# Review of a nanobody design against PTS sugar transporter subunit IIA

Target, PTS sugar transporter subunit IIA from Enterococcaceae: MRYILIATHSTFASGINESLKLLIGERPEISVIDAYVDESDFTLKMDEFFSEFNSDDEYVVFTDLFGGSVNQKIFSYKNRYEFHLITGFNLPVILEIILYGNQLSISVVEDIIEKCRKELSLVNIESDDTDEENFI

Starting nanobody (VHH): EVQLVESGGGLVKPGGSLRLSCAASGFTFSTYHMFWFRQAPGKEREFVSAISKGGLTQYADSVKGRFTISRDNAKNSLYLQMNSLRAEDTAVYYCVTDVYYGDSSNVYWGQGTLVTVSS

Computed backbone of the complex, before any changes:
């Protein structure tokens, strides 16, 4: 089973999940953390996400900003739990990870990230070379 | 074998400066994000600074404007320039990264280097 956590400053995580519901339907394996929307300690929600951790399952965590306070806190969980931690995401990388039909090896995750990084691009009317390859 | 070896710690007076170094080996340094953490006596380890594989930097609020993280991929080295040091900066400083092998990863911590800020 693959469990997904999206954790962000403010309601970005919830907003992304609303977009995901529209695109691929409601997914009970997706959890969200909207950090700093109130005085609560969001690490309690991190603890809940890992509360039934099973090494036979896959866990993927997305954070908004490299080295931001959300990313920092989640990185500390890497000492206790095995999961993929992806930061600076775009919508394509989240979709690809959710819909990927096989096990997520580290090399597969790196390949998905590489492909989806190209989705963040200035859209061109014409290109001589590589941009035509990216219009799929 | 992954190794992270910190150096450059020492005793310094308040307002002084130190430059920490971390020599990395056993992995392709240029493709990994790198972190500095510190642990003061009787306290939990805390984030100090990070530098991405692409060179983006982040700092804890307590050190912004005083500390500068950098990396030299040709020398497999991570640096922390610490200026305007304060007593609360007294800690063991650790070089940290998460290295991937096959389908798993491990978080590696160096042995640490002690920084003491004292008059």
């Amino acid at each position: 089973m693959r469990y997904i956590l999206i954790a962000t400053h403010s309601t970005f995580a919830s907003g992304i999940n609303e977009s995901l519901k529209l695109l691929i339907g409601e997914r009970p394996e997706i959890s969200v953390i909207d950090a700093y929307v109130d005085e609560s300690d969001f690490t309690l929600k991190m603890d809940e996400f890992f509360s039934e951790f099973n090494s036979d399952d896959e866990y993927v965590v997305f954070t908004d900003l490299f080295g931001g306070s959300v990313n920092q806190k989640i990185f500390s969980y890497k000492n206790r739990y095995e999961f993929h931690l992806i930061t600076g995401f775009n919508l394509p990388v989240i979709l690809e990870i959710i819909l990927y039909g096989n096990q997520l090896s580290i090399s597969v995750v790196e390949d998905i990230i590489e492909k989806c990084r190209k989705e963040l691009s200035l859209v061109n009317i014409e290109s001589d070379d590589t941009d035509e390859e990216n219009f799929i | 074998e992954v190794q992270l070896v910190e150096s450059g710690g020492g005793l310094v007076k308040p307002g002084g400066s130190l430059r920490l170094s971390c020599a990395a080996s056993g992995f392709t340094f240029s493709t990994y994000h790198m972190f500095w953490f510190r642990q003061a006596p009787g306290k939990e380890r805390e984030f100090v600074s990070a530098i991405s594989k692409g060179g983006l930097t982040q700092y804890a609020d307590s050190v912004k404007g005083r500390f500068t993280i950098s990396r030299d991929n040709a020398k497999n080295s991570l640096y922390l320039q610490m200026n305007s040091l304060r007593a609360e900066d007294t800690a063991v400083y650790y070089c940290v990264t998460d290295v991937y092998y096959g389908d798993s990863s491990n978080v590696y911590w160096g042995q640490g280097t002690l920084v003491t800020v004292s008059s």

At the site, target F66 sits in a loop, against binder H33, F35, A50, S52 and Q58. Target F75 lies on a helix and meets binder F35, F37, V96, D98 and V107. Nearby, target Q72 touches binder F47, and target K78 forms a salt bridge with binder D98. The binder's CDR3 also reaches target S105 and I106.

Numbering is sequential along each chain and follows no antibody scheme. All structures and effects on binding are a model's predictions, presumably reasonable but not measured. Each step edits the working design, the best one so far.

## Step 1: F35T and Y100N

Once F35T and Y100N are in the sequence, predicted affinity is lower. Beforehand, binder F35 in CDR1 lies against target F66 and F75, and binder Y100 in CDR3 against target I106. Small polar residues probably cover these nonpolar groups poorly, but the variant cannot be placed reliably and the two effects cannot be separated. Neither edit is kept.

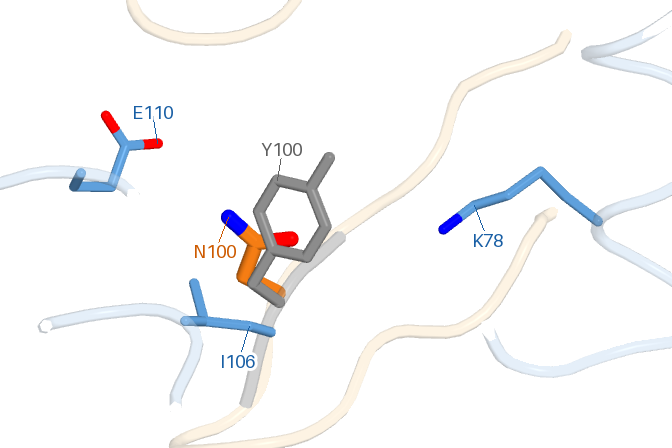
Binder Y100N, with the old side chain in gray, the new one in orange, and target K78, I106 and E110 in blue. The close-ups each come from a single predicted structure, whose polar contacts are dashed; the text counts only contacts that most of the models share.

## Step 2: Q58M and G102T

Q58M with G102T yields a binder expected to grip the target less firmly than the working design. Binder Q58 in CDR2 hydrogen-bonds to the backbone of target F66, while binder G102 in CDR3 grazes target I106. The variant's position is too uncertain to show what the new side chains do, and both edits are dropped.

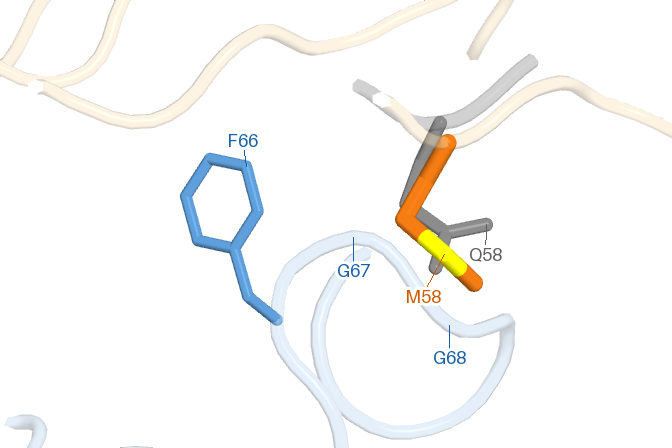
Binder Q58M beside target F66, G67 and G68.

## Step 3: T57I

Following T57I, the binder is predicted to bind about as tightly as the working design. Binder T57 in CDR2 has no stable contact with the target, which may explain the indifference, although the variant's binding geometry is uncertain. T57 stays.

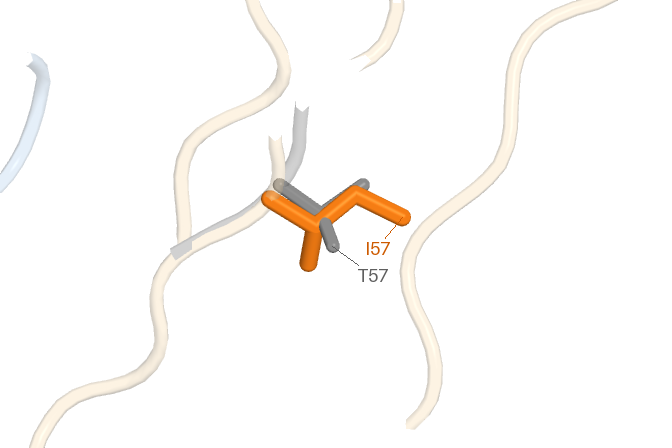
Binder T57I, with no target residue near enough to draw.

## Step 4: Y100Q and S104V

The Y100Q and S104V variant binds the target worse in the model. It gives up the ring resting on target I106 and a CDR3 serine that only skims target E82 and I106. Losing the ring is a plausible cause, but no dependable structure of the variant supports that reading. Both edits are discarded.

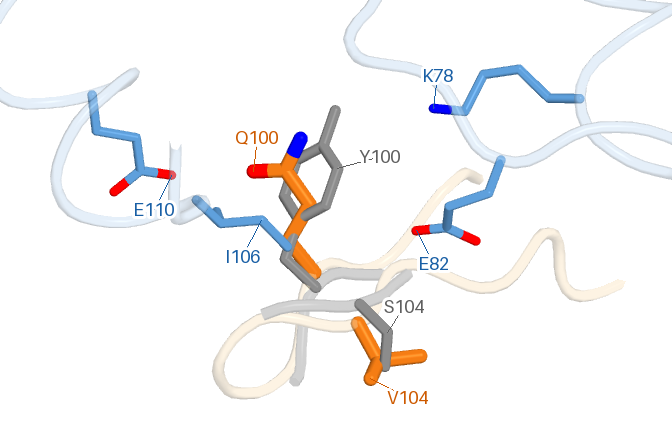
Binder Y100Q and S104V with target K78, E82, I106 and E110.

## Step 5: H33Y and I51L

Against the target, the H33Y and I51L variant is predicted to perform worse than the working design. Binder H33 in CDR1 presses on target F66, which binder I51 in CDR2 hardly reaches. Tyrosine may be too large here, though the new contacts are unresolved and either edit could be responsible. The starting sequence remains the working design.

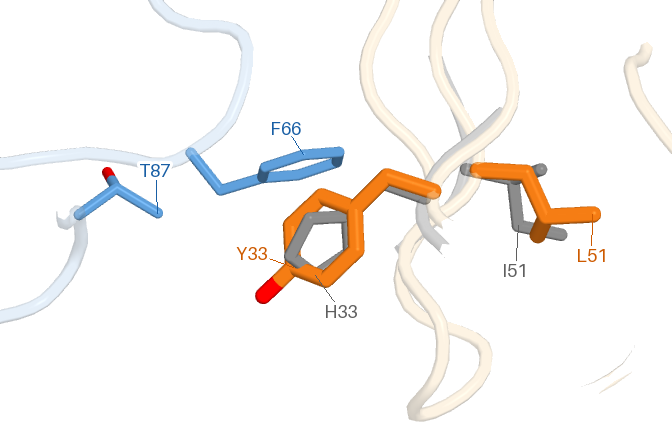
Binder H33Y and I51L near target F66 and T87.

## Step 6: D98E and S105Y

With D98E and S105Y in the binder's CDR3, computed affinity is higher. Binder E98 keeps the contact with target F75 and the salt bridge to target K78, and its longer chain now also lies along that lysine. Binder S105 only brushes target K78 and I106, whereas Y105 settles against target H84 and I106 and hydrogen-bonds to H84.

Elsewhere, binder D103 gains a hydrogen bond to the backbone of target I106, and binder V96 leaves target F75. The longer reach of the new side chains probably helps, though this step cannot divide the credit. Both edits are carried forward.

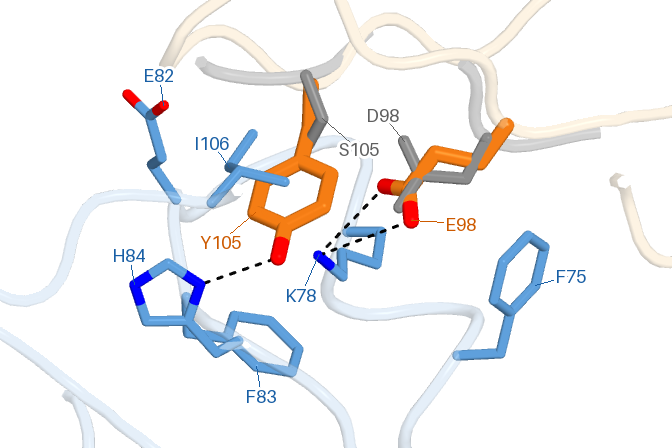
Binder D98E and S105Y with target F75, K78, E82, F83, H84 and I106.

## Step 7: L56V and Q58G

L56V and Q58G, both in CDR2, yield a binder predicted to grip more firmly than the working design. Binder V56 rests on target F66, as the leucine does. Binder G58 gives up the hydrogen bond to the F66 backbone and most of the contact with target G67.

Meanwhile, the backbone of binder Y59 gains a hydrogen bond to target Q72, and binder F35 loses touch with target F66. Smaller side chains may let CDR2 seat differently. Both edits join the working design.

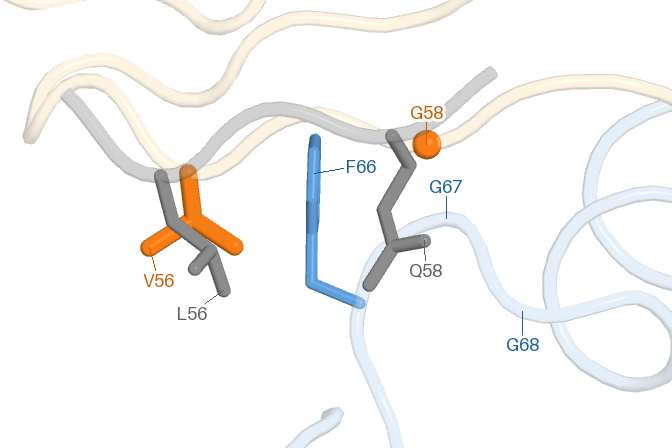
Binder L56V and Q58G beside target F66, G67 and G68.

## Step 8: Y100H and S104T

Following Y100H and S104T, the binder is expected to bind more tightly. Binder H100 takes over the tyrosine's place on target I106, and binder T104, like the serine, only skims target E82 and I106. The contacts do not explain the gain. Histidine does retain an aromatic ring, unlike the asparagine and glutamine tried earlier. Both edits are kept.

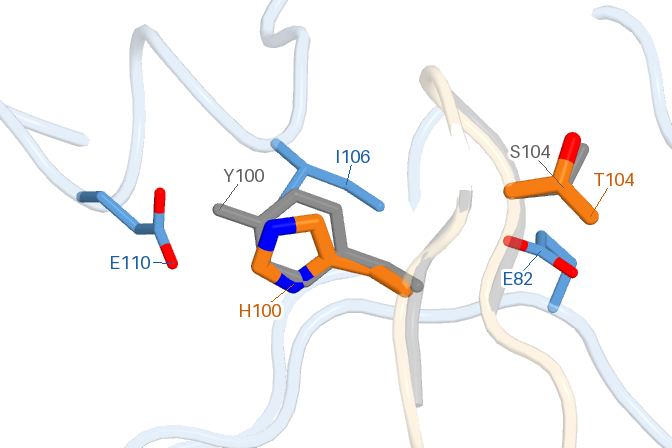
Binder Y100H and S104T with target E82, I106 and E110.

## Step 9: Y59F

The Y59F variant is modelled to bind about as well as the working design. Binder residue 59 bonds to target Q72 through its backbone, so the hydroxyl appears dispensable. A new contact between binder Y105 and target E82 brings no evident benefit, and Y59 stays.

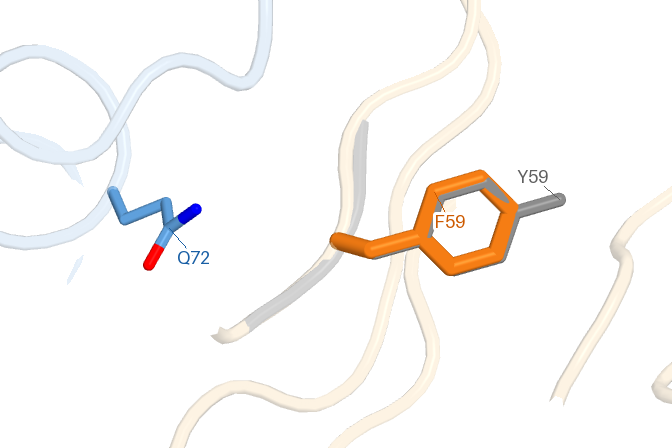
Binder Y59F next to target Q72.

## Step 10: F35Y

Against the target, the F35Y variant is predicted to outperform the working design. Both the old and the new binder ring lie against target F75. The added hydroxyl shows no hydrogen bond to the target, so the contacts leave the gain unexplained. Y35 is carried forward.

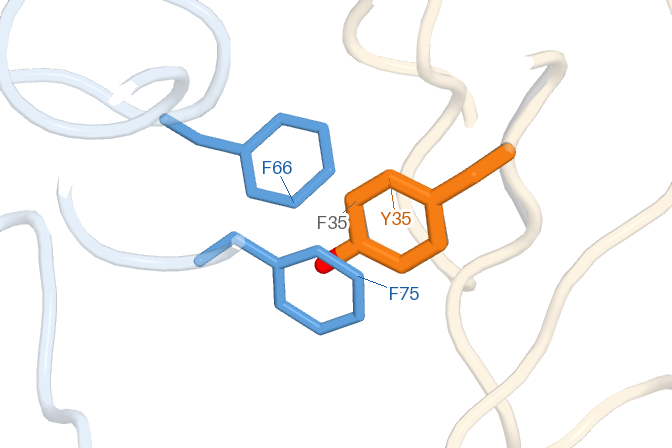
Binder F35Y with target F66 and F75.

## Step 11: H33F and Y35F

Once H33F and Y35F are in the sequence, predicted affinity is far lower. Binder F33 keeps the contact with target F66 and adds target T87, while binder F35 touches F66 as well as F75. However, binder Y59 loses its backbone bond to target Q72.

Reversing step 10 probably accounts for part of the drop, and a larger ring at 33 may add to it by shifting the binder. Extra nonpolar contact does not guarantee a better fit. Neither edit is kept.

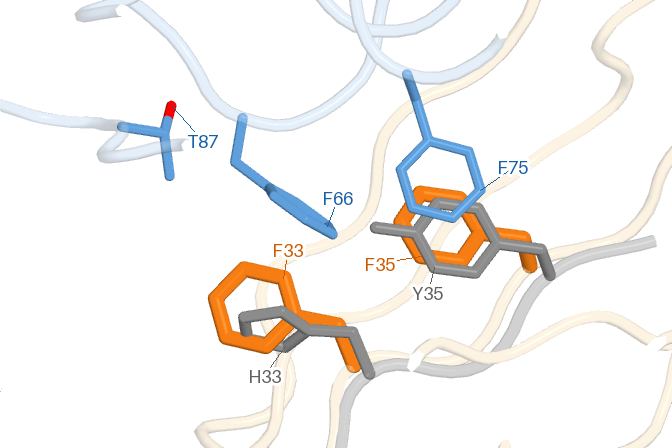
Binder H33F and Y35F with target F66, F75 and T87.

## Step 12: D103S

D103S yields a binder computed to hold the target less firmly. Binder D103 lies against target S105 and hydrogen-bonds to the backbone of target I106, while the serine merely grazes target E82 and I106. A carboxylate is a good acceptor for a backbone NH, and serine is probably too short to substitute. D103 stays.

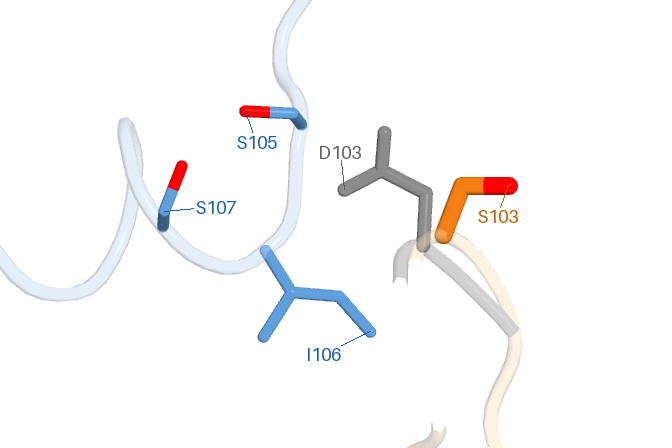
Binder D103S near target S105, I106 and S107.

## Step 13: Y105L and V107Q

Following Y105L and V107Q, the binder is predicted to bind much less tightly. In the working design, binder Y105 covers target F83, H84 and I106, hydrogen-bonds to H84, and makes a backbone hydrogen bond to target E82. Leucine retains only the I106 contact.

Binder V107 leans on target K78, whereas Q107 makes only glancing contact with target F75 and N79. Weakening neighboring parts of CDR3 together may explain the size of the loss. Both edits are dropped.

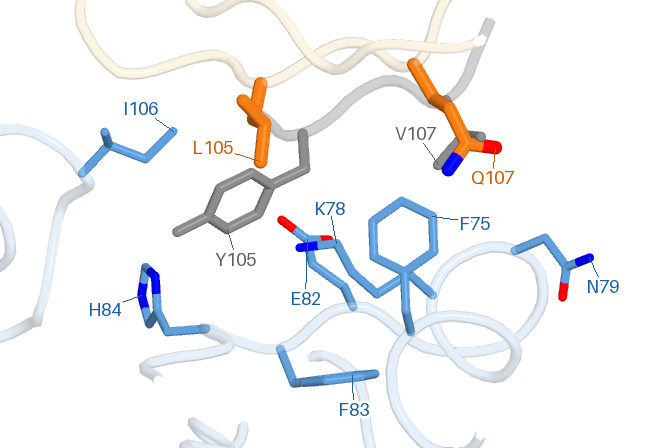
Binder Y105L and V107Q with target F75, K78, N79, E82, F83, H84 and I106.

## Step 14: A50G and I51T

The A50G and I51T variant binds worse in the prediction. Glycine removes the methyl group that binder A50 sets against target F66, while binder residue 51 hardly reaches F66 in either form. Binder Y35 picks up a contact with F66, apparently without compensating. The lost methyl is a plausible cause, but I51T could also disturb CDR2. Neither edit is kept.

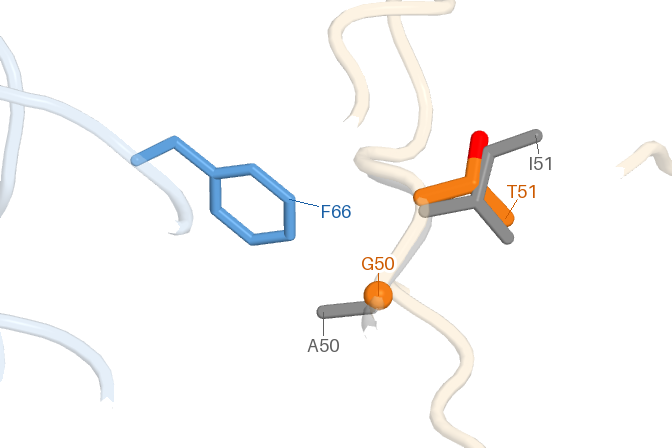
Binder A50G and I51T beside target F66.

## Step 15: Y105S

Against the target, the Y105S variant is expected to perform worse than the working design. The binder's serine loses the tyrosine's contacts with target E82, F83 and H84 and only brushes target I106. Binder E98 also leaves target F75, binder D103 shifts its hydrogen bond from the target I106 backbone to target S105, and binder W109 meets target N79.

This lone reversion shows that the tyrosine matters to the prediction in its own right, probably through both its ring and its hydrogen bonding. Y105 stays.

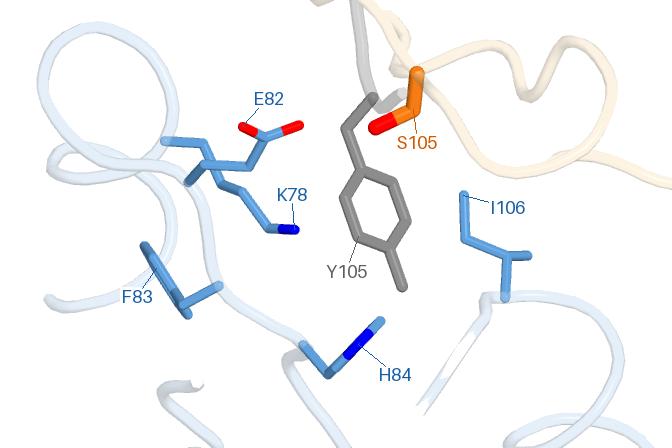
Binder Y105S with target K78, E82, F83, H84 and I106.

## Step 16: G102K

With G102K in the sequence, computed affinity is essentially unchanged. Binder G102 grazes target I106, and the lysine finds no lasting partner, perhaps because it faces solvent. The backbone bond from binder Y105 to target E82 disappears at no apparent cost. The working design keeps G102.

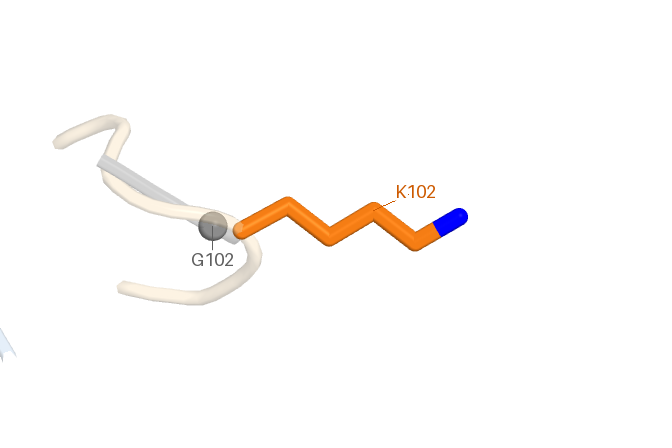
Binder G102K, with no target residue close enough to show.

## Step 17: V56I and Y105S

V56I with Y105S yields a binder predicted to grip less firmly than the working design. Binder I56 rests on target F66 just as valine does. Binder S105 again loses target E82, F83 and H84 and most of I106, and binder E98 again leaves target F75. Step 15 suggests that Y105S is enough to explain the loss. Both edits are discarded.

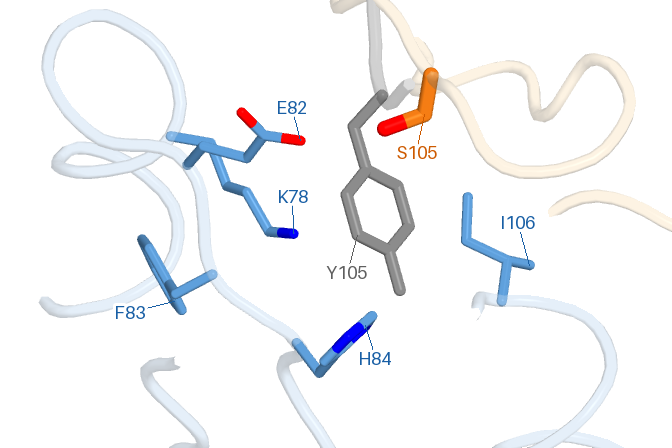
Binder Y105S near target K78, E82, F83, H84 and I106.

## The design with F35Y, L56V, Q58G, D98E, Y100H, S104T and S105Y

The best design overall is the one reached in step 10: EVQLVESGGGLVKPGGSLRLSCAASGFTFSTYHMYWFRQAPGKEREFVSAISKGGVTGYADSVKGRFTISRDNAKNSLYLQMNSLRAEDTAVYYCVTEVHYGDTYNVYWGQGTLVTVSS

It is predicted to bind far better than the starting nanobody, and its interface is modelled with confidence.

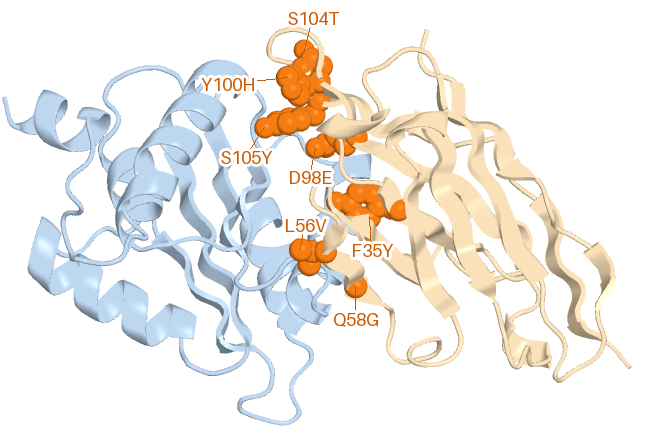
The whole final complex, with the target in pale blue, the binder in pale orange, and side chains that differ from the start as orange spheres.

## What this target wants from a binder

Around target F66, the predictions favor compact binder side chains: H33, A50, S52 and V56, with glycine nearby at 58. Against target F75 they favor aromatic rings, with tyrosine preferred to phenylalanine at binder 35 and the framework's F37 alongside. Target K78 is met by the acidic binder E98 and the nonpolar V107. Binder F47 and the backbone of Y59 hold target Q72, and binder W109 hydrogen-bonds to target N79. Binder F37, F47, S52 and W109 remain untested.

Across target F83, H84, S105 and I106, the predictions favor a CDR3 with tyrosine at 105, aspartate at 103 to bond to the target backbone, and probably a ring such as histidine at 100.

Single edits support binder Y35, D103 and Y105, so the clearest things to avoid are serine at 103 or 105 and a return to phenylalanine at 35. Paired edits argue more tentatively against larger rings at binder 33, threonine at 35, glycine at 50, amides at 100 or 107, and leucine at 105. The edits T57I, Y59F and G102K make little predicted difference.